Q: The target is an RCK N-terminal domain-containing protein from Planctomycetota.

Target sequence: MEWTDTMMLEPTRKISITDSQRSLSCARVITVQGVTLLQVEDKSSAGIDSALEVLRGFRAIGRHVVLCDTTDLVVGRQFGKRVVECGTAELLVSCGLSGREIAIGARDAGLSLANVVVCSQAMAATEVMASRLVPGDTILLLGVNSELSEHLVAAIDERLSVKLAA

Starting minibinder: SKEEEERIAQQVTHMGLRAIAMAKRDPEKGKEYKRAFEEAAKKHPKAYKEFMKALAKLRRAGKID

Folding the sequences together gives this model.
Amino acid sequence: MEWTDTMMLEPTRKISITDSQRSLSCARVITVQGVTLLQVEDKSSAGIDSALEVLRGFRAIGRHVVLCDTTDLVVGRQFGKRVVECGTAELLVSCGLSGREIAIGARDAGLSLANVVVCSQAMAATEVMASRLVPGDTILLLGVNSELSEHLVAAIDERLSVKLAA
Amino acid sequence: SKEEEERIAQQVTHMGLRAIAMAKRDPEKGKEYKRAFEEAAKKHPKAYKEFMKALAKLRRAGKID
Repeated sequence: MEWTDTMMLEPTRKISITDSQRSLSCARVITVQGVTLLQVEDKSSAGIDSALEVLRGFRAIGRHVVLCDTTDLVVGRQFGKRVVECGTAELLVSCGLSGREIAIGARDAGLSLANVVVCSQAMAATEVMASRLVPGDTILLLGVNSELSEHLVAAIDERLSVKLAA
Repeated sequence: SKEEEERIAQQVTHMGLRAIAMAKRDPEKGKEYKRAFEEAAKKHPKAYKEFMKALAKLRRAGKID
């Protein structure tokens, strides 16, 4: 499948995207200091699963990493298994009420204990995530709003832009 | 509105990215997702442009061909 500017097509009959927008997931791509972030704000299980498939489709240059704030998500151990098996995550940081459950699922699917971190609060999770990242990593953000993602981006920028004073 | 344009752009971006991700694993599903993306992109040229920026970021990072 080729993705080029040649996708210019003839106008077709109008199809309202507005009605489908209520069920569509949203994705935003952010790059900072060699780290790639895929922010998905969709809360539906279909949107979350689609996000894991997107992550899986990226070439494995660096690690695939997941940060999941479970506060407004309906997720459990089976989702944690899919993070590893489908998303190919090598690091999971989670928080919120179901954070422990998805961590157990990820461990059951083979992610080592050293690479599963459960935080009590979303801000703490962003700090832990920023401290563990290296250039080349790709992070899928699930349940993380724009305010929290901006904090994470700033933390990554600060931590990875530190120049070595000669 | 700018907020609505940004939301549409993010939705079109997800549609495009899922089509790319599915292309090898399930070519028929990938084609279906690509058609849906193409229809949305034709209706929303600004969203298509934003998707192409996101794709360029991913290509520059080596995540997508």

A: All structures and effects on binding described here come from computation, with nothing measured.

Q: The first trial is Lys57Gln, in the binder's third helix. The lysine rests against the target's Val29 and hydrogen-bonds to its backbone. What happens?

A: The change is predicted to be neutral, so the starting design remains the reference, the best so far. Glutamine keeps the Val29 contact without the hydrogen bond, while the binder's Glu6 gains a salt bridge to the target's Arg28. The lost bond may be dispensable, or simply offset.

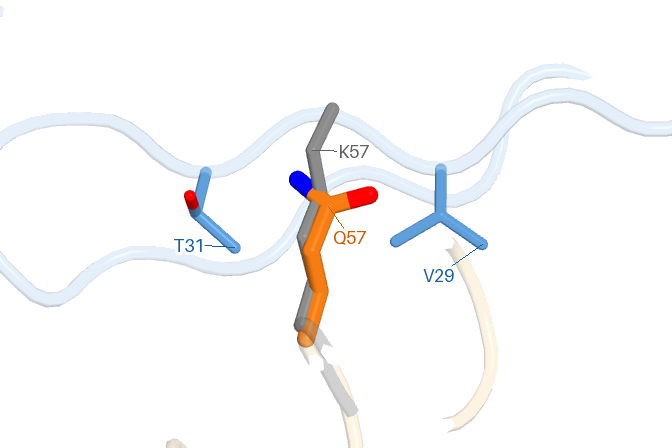
Lys57Gln beside the target's Val29 and Thr31, with the old side chain gray, the new one orange and target residues blue. Only one of the repeated predictions is pictured each time, with dashes for its possible hydrogen bonds; the description keeps to bonds found in a majority of the models.

Q: In the same helix, Ala54 also touches the target's Val29. How does Ala54Leu fare?

A: It is a far better predicted binder and becomes the reference. Leucine meets the same valine, probably burying more of its hydrophobic surface than a methyl group can. The gain comes despite lost polar links from the binder's His14, Arg25 and Lys57 to the target's Ser25, Glu53 and Val29, respectively.

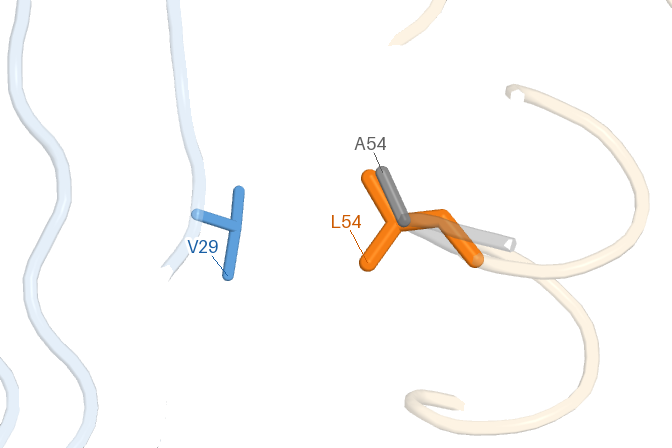
Ala54Leu next to the target's Val29.

Q: Lys63, in the binder's terminal loop, touches the target's Ile61 and hydrogen-bonds to Thr138 and the backbones of Arg59 and Gly136. What about Lys63Arg?

A: It ranks about level with the reference and is not kept. Arginine preserves those contacts and adds a hydrogen bond to the target's Thr36. That bond seems worth little, perhaps because water serves equally well as a partner there.

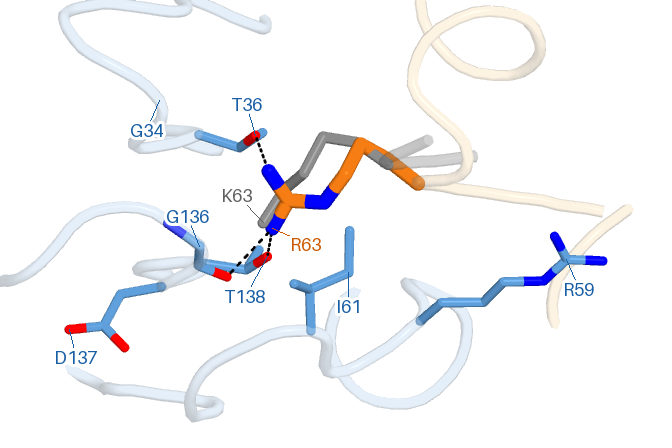
Lys63Arg among target residues including Thr36, Arg59, Ile61, Gly136 and Thr138.

Q: Gln10, in the binder's first helix, lies along the target's strand at Cys26, Ala27 and Arg28, with a backbone-to-backbone hydrogen bond to Ala27. What does Gln10Glu do?

A: The predicted effect is strongly negative, and the change is dropped. The variant cannot be placed reliably on the target, so its contacts offer no explanation. Glutamate is nearly the same shape as glutamine, which makes its negative charge the likely difficulty.

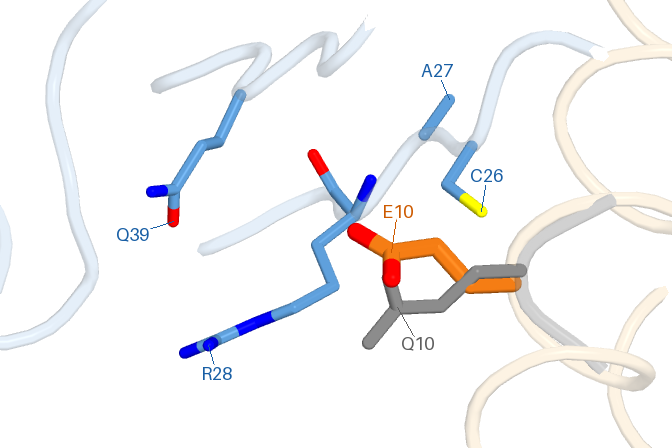
Gln10Glu laid onto the earlier design's pose, near the target's Cys26, Ala27, Arg28 and Gln39.

Q: Its neighbor Gln11 touches the target's Cys26. How does Gln11Lys compare?

A: It ranks far lower, so the glutamine stays. Lysine still reaches Cys26. The binder's Thr13 loses the target's Ala27, while its His14 gains contacts with Ser25 and Ser50. A charge may be unwelcome at position 11, but these mixed shifts do not account for so large a fall.

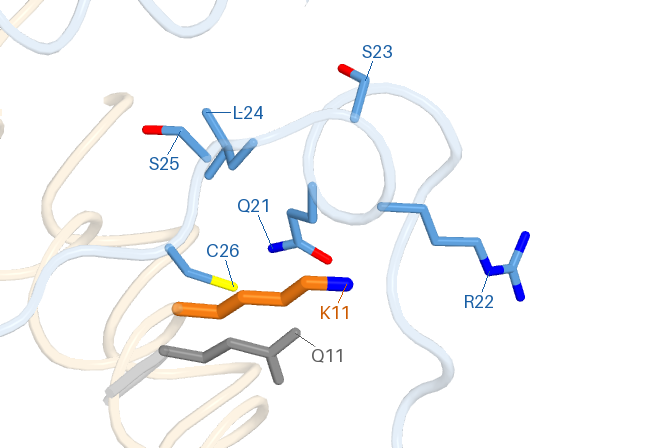
Gln11Lys beside the target's stretch from Gln21 to Cys26.

Q: The binder's last residue, Asp65, forms a salt bridge with the target's Arg59. What comes of Asp65Phe?

A: Predicted binding is essentially unchanged, and the reference stands. The ring lies against Arg59 in place of the salt bridge. Either the two interactions are comparable or this chain end contributes little.

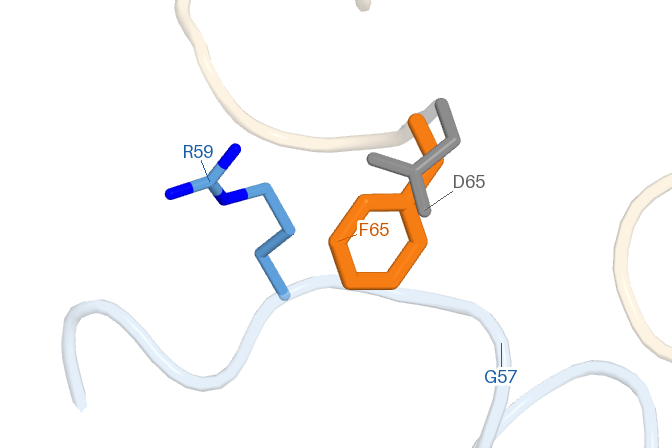
Asp65Phe near the target's Gly57 and Arg59.

Q: Back in the binder's first helix, His14 touches the target's Ser25 and hydrogen-bonds to Ser50. And His14Phe?

A: This is predicted to be beneficial, and it joins Leu54 in the new reference. Phenylalanine gives up the hydrogen bond but contacts Ser25, Ala27, Val40, Ser50 and Val54, spanning the target's strands and helix. That patch is largely nonpolar, so a hydrophobic ring probably suits it better than the polar imidazole.

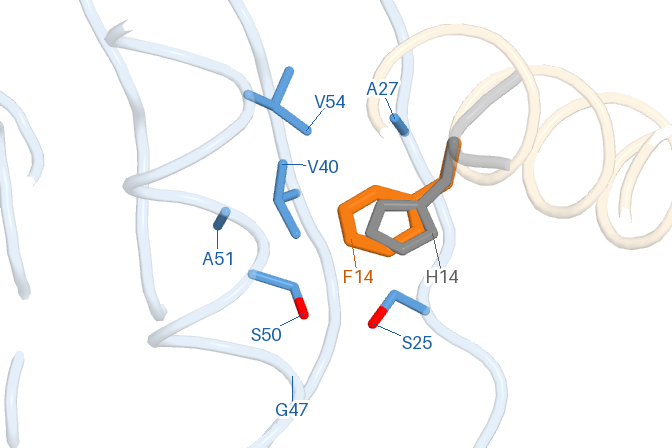
His14Phe among target residues including Ser25, Ala27, Val40, Ser50 and Val54.

Q: The binder's Lys63 now hydrogen-bonds to the target's Thr138 and the backbones of Arg59 and Gly136. What is the result of Lys63Leu?

A: It is neither a better nor a poorer predicted binder, so lysine is retained. Leucine keeps the backbone bond to Arg59 and trades the other hydrogen bonds for nonpolar contact with the target's Phe58 and Ile61. Lysine, arginine and leucine all share that backbone bond, which may matter more than the side chain.

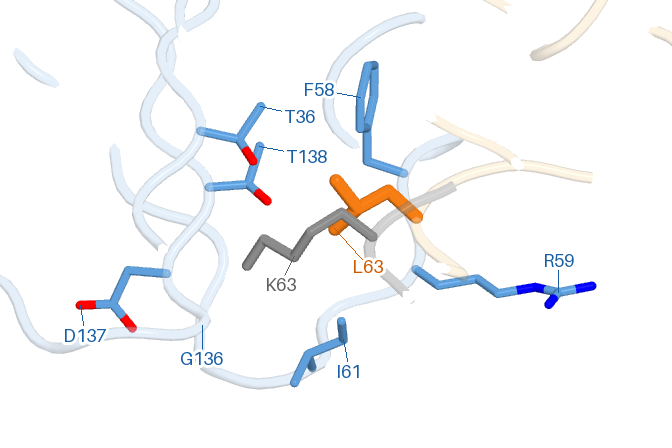
Lys63Leu among target residues including Phe58, Arg59, Ile61, Gly136 and Thr138.

Q: In the current reference, the binder's Gln11 sits against the target's Leu24 and Cys26. Where does Gln11Asp land?

A: It ranks far below the reference and is discarded. Aspartate hydrogen-bonds to the backbone of the target's Ser25 but leaves Leu24 and Cys26. The binder's Thr13 and Leu17 lose the target's Ala27 and Phe58, and its second helix picks up Trp3 and Met7, suggesting a shifted fit. As with lysine, charge may be poorly suited to this nonpolar spot.

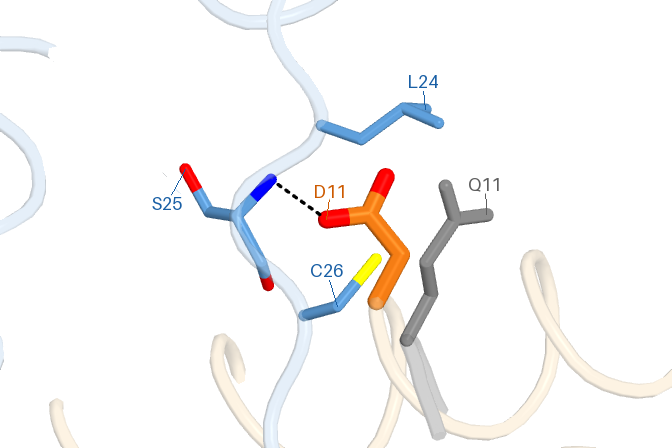
Gln11Asp beside the target's Leu24, Ser25 and Cys26.

Q: What about Gln10Asn, shortening the binder side chain that runs along the target's Cys26, Ala27 and Arg28?

A: The predicted effect is negligible, and Gln10 stays. Asparagine loses Arg28 but holds Cys26 and Ala27, including the backbone hydrogen bond. Length appears to be flexible here, which fits charge being glutamate's problem.

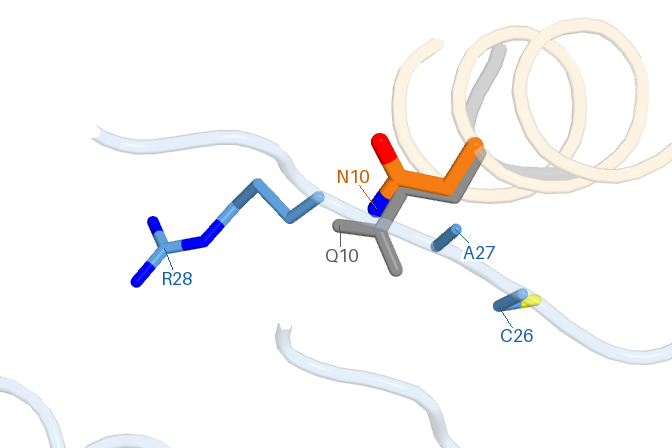
Gln10Asn along the target's Cys26, Ala27 and Arg28.

Q: The binder's Phe14 contacts the target's Ser25, Ala27, Val40, Ser50 and Val54. How does Phe14Glu do?

A: It is predicted to be highly deleterious and is not adopted. The binder takes a different pose, in which the glutamate only grazes the target's Gly34. Burying a carboxylate in the ring's place would mean stripping off its water with no countercharge, a plausible reason for leaving the site.

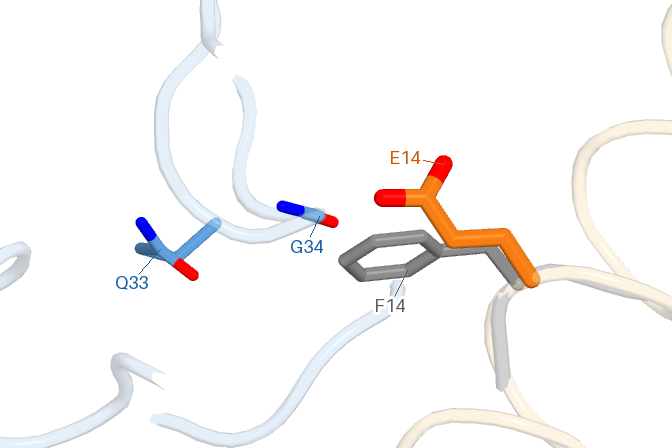
Phe14Glu, with the old binder laid onto the new pose, near the target's Gln33 and Gly34.

Q: Gly62, in the binder's terminal loop, just brushes the target's Arg59. What follows from Gly62Gln?

A: The ranking hardly moves, and the reference is unchanged. Glutamine makes only glancing contact with the target's Arg59 and Ile61, so the added side chain seems to find little to hold.

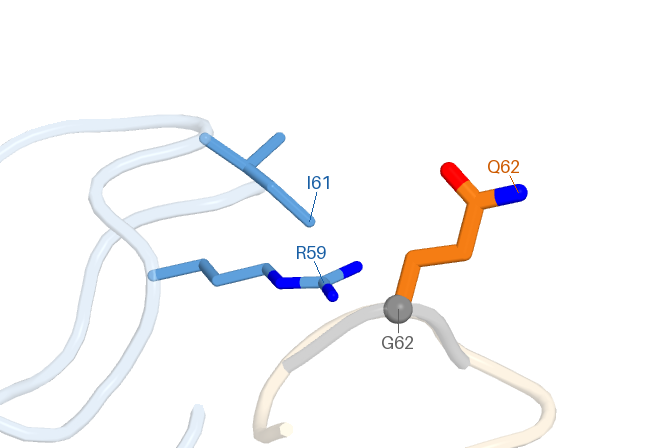
Gly62Gln near the target's Arg59 and Ile61.

Q: Glu39, in the binder's second helix, has no consistent contact with the target. What does Glu39Ala bring?

A: It is predicted to be neutral and is not carried forward. Alanine touches the target's Ile15, and the binder's Phe37 and Glu38 meet the target's Trp3 and Met7. These contacts lie outside the main site and apparently add no net advantage.

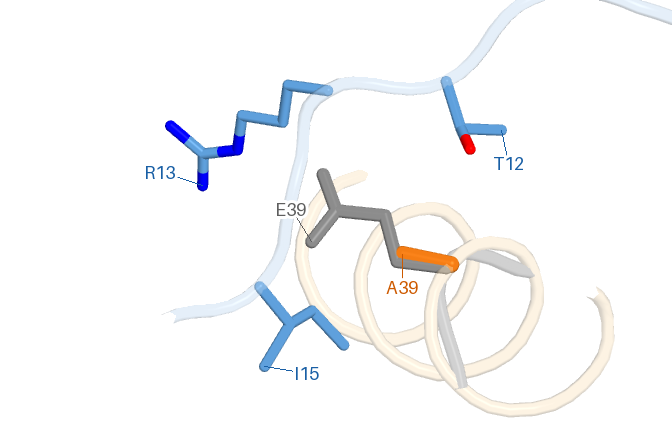
Glu39Ala, with the old binder laid onto the new pose, near the target's Thr12, Arg13 and Ile15.

Q: Phe14Leu puts an aliphatic side chain where the binder's ring reaches from the target's Ser25 and Ala27 to Val40, Ser50 and Val54. What is the outcome?

A: The variant is a much poorer predicted binder, so phenylalanine remains. Leucine keeps only Ser25 and Ala27, and the binder's Arg7 and Thr13 lose the target's Cys26 and Ala27. Hydrophobicity alone seems insufficient, and the site probably needs the ring's reach and flat shape too.

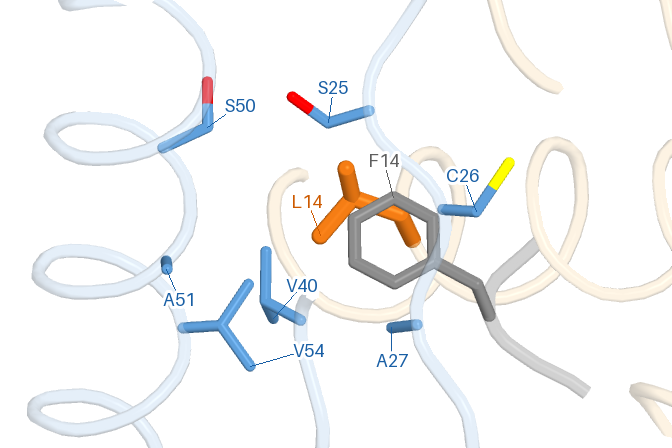
Phe14Leu among target residues including Ser25, Ala27, Val40, Ser50 and Val54.

Q: Leu58, in the binder's third helix, leans on the target's Phe58. How does Leu58Ala turn out?

A: The predicted effect is large and negative, and Leu58 is kept. Alanine makes no lasting contact with the target. The binder's Gly62 gains a backbone hydrogen bond to the target's Arg59, while its Lys63 loses the bond to Gly136. Uncovering the hydrophobic ring of Phe58 is the likeliest cost.

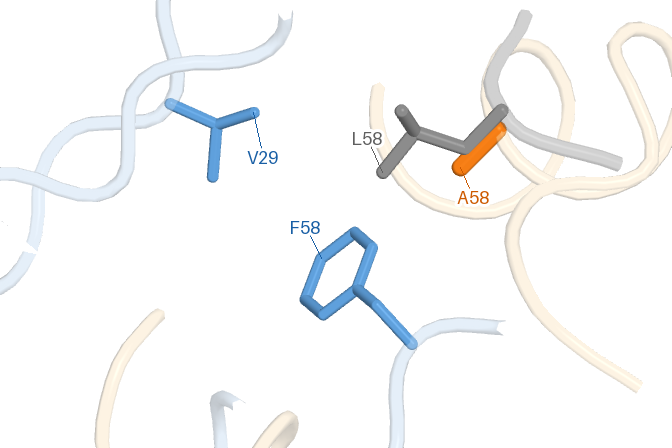
Leu58Ala near the target's Val29 and Phe58.

Q: What happens with Gln11Leu, where the binder's glutamine meets the target's Leu24 and Cys26?

A: It ranks lower, though the drop is smaller than with lysine or aspartate, and it is set aside. Leucine touches Leu24 but not Cys26, and the binder's Thr13 and Phe14 lose the target's Ala27 and Val40. Every replacement at position 11 costs that Thr13 contact, so glutamine may help seat the helix.

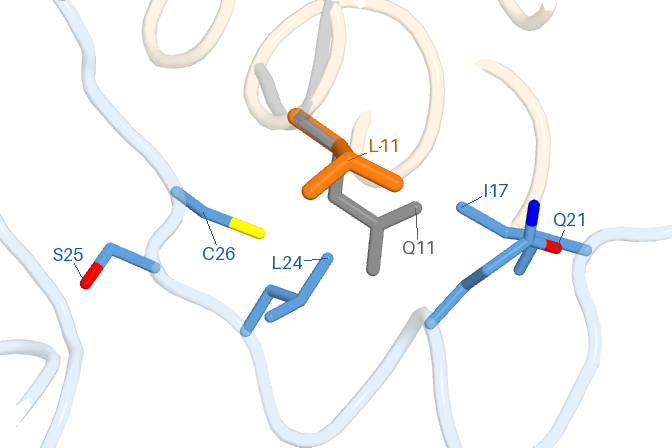
Gln11Leu, with the old binder laid onto the new pose, near target residues including Leu24, Ser25 and Cys26.

Q: And Gln10Arg, at the binder position that lines the target's Cys26, Ala27 and Arg28 and bonds to the Ala27 backbone?

A: It ranks about the same, leaving the reference in place. Arginine keeps all those contacts and forms a salt bridge with the target's Glu41, but it also comes close to the positive Arg28, so the two effects may cancel. Having Glu41 within reach could also explain why glutamate fares poorly where asparagine and arginine are tolerated.

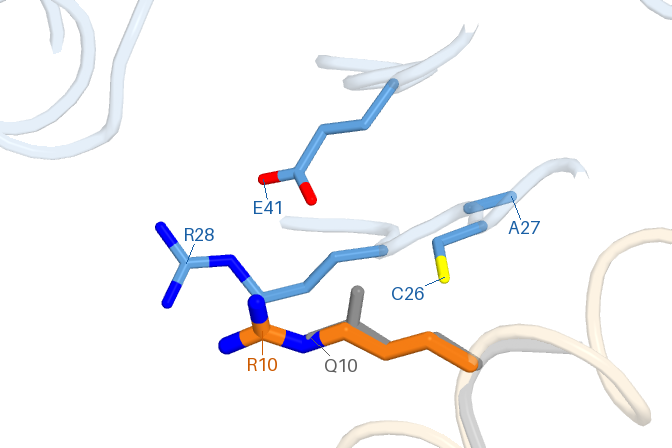
Gln10Arg near the target's Cys26, Ala27, Arg28 and Glu41.

Q: Which design is best overall?

A: The one carrying Ala54Leu and His14Phe. It is a far better predicted binder than the start, and its interface is modelled with confidence.

Final sequence: SKEEEERIAQQVTFMGLRAIAMAKRDPEKGKEYKRAFEEAAKKHPKAYKEFMKLLAKLRRAGKID

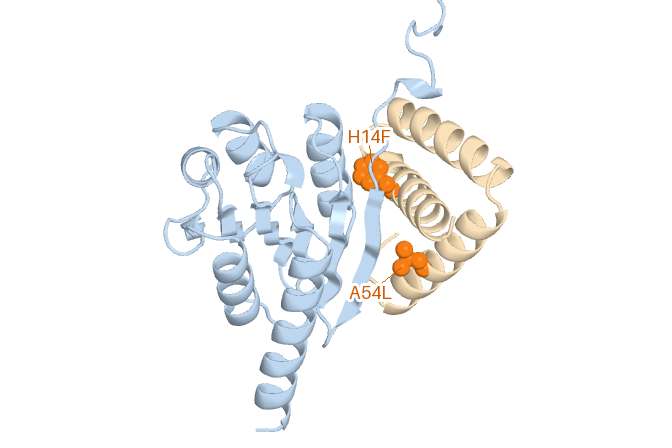
The final complex, with the target pale blue, the binder pale orange and the side chains that differ from the start as orange spheres.

Q: What does this target want from a binder?

A: The predictions favor well-fitted hydrophobic side chains at three binder positions: phenylalanine at 14, reaching the target's Ala27, Val40 and Val54; leucine at 54, against Val29; and leucine at 58, against the target's Phe58. Along the target's strand, they favor glutamine at binder position 11, and accept glutamine, asparagine or arginine at 10, each keeping the backbone bond to Ala27.

They disfavor glutamate at 10, lysine, aspartate or leucine at 11, leucine or glutamate at 14, and alanine at 54 or 58. Binder positions 39, 57, 62, 63 and 65 tolerate the changes tried, and extra hydrogen bonds or salt bridges bring no predicted gain in these trials. Covering the target's nonpolar surface with side chains of suitable size and shape appears to matter most.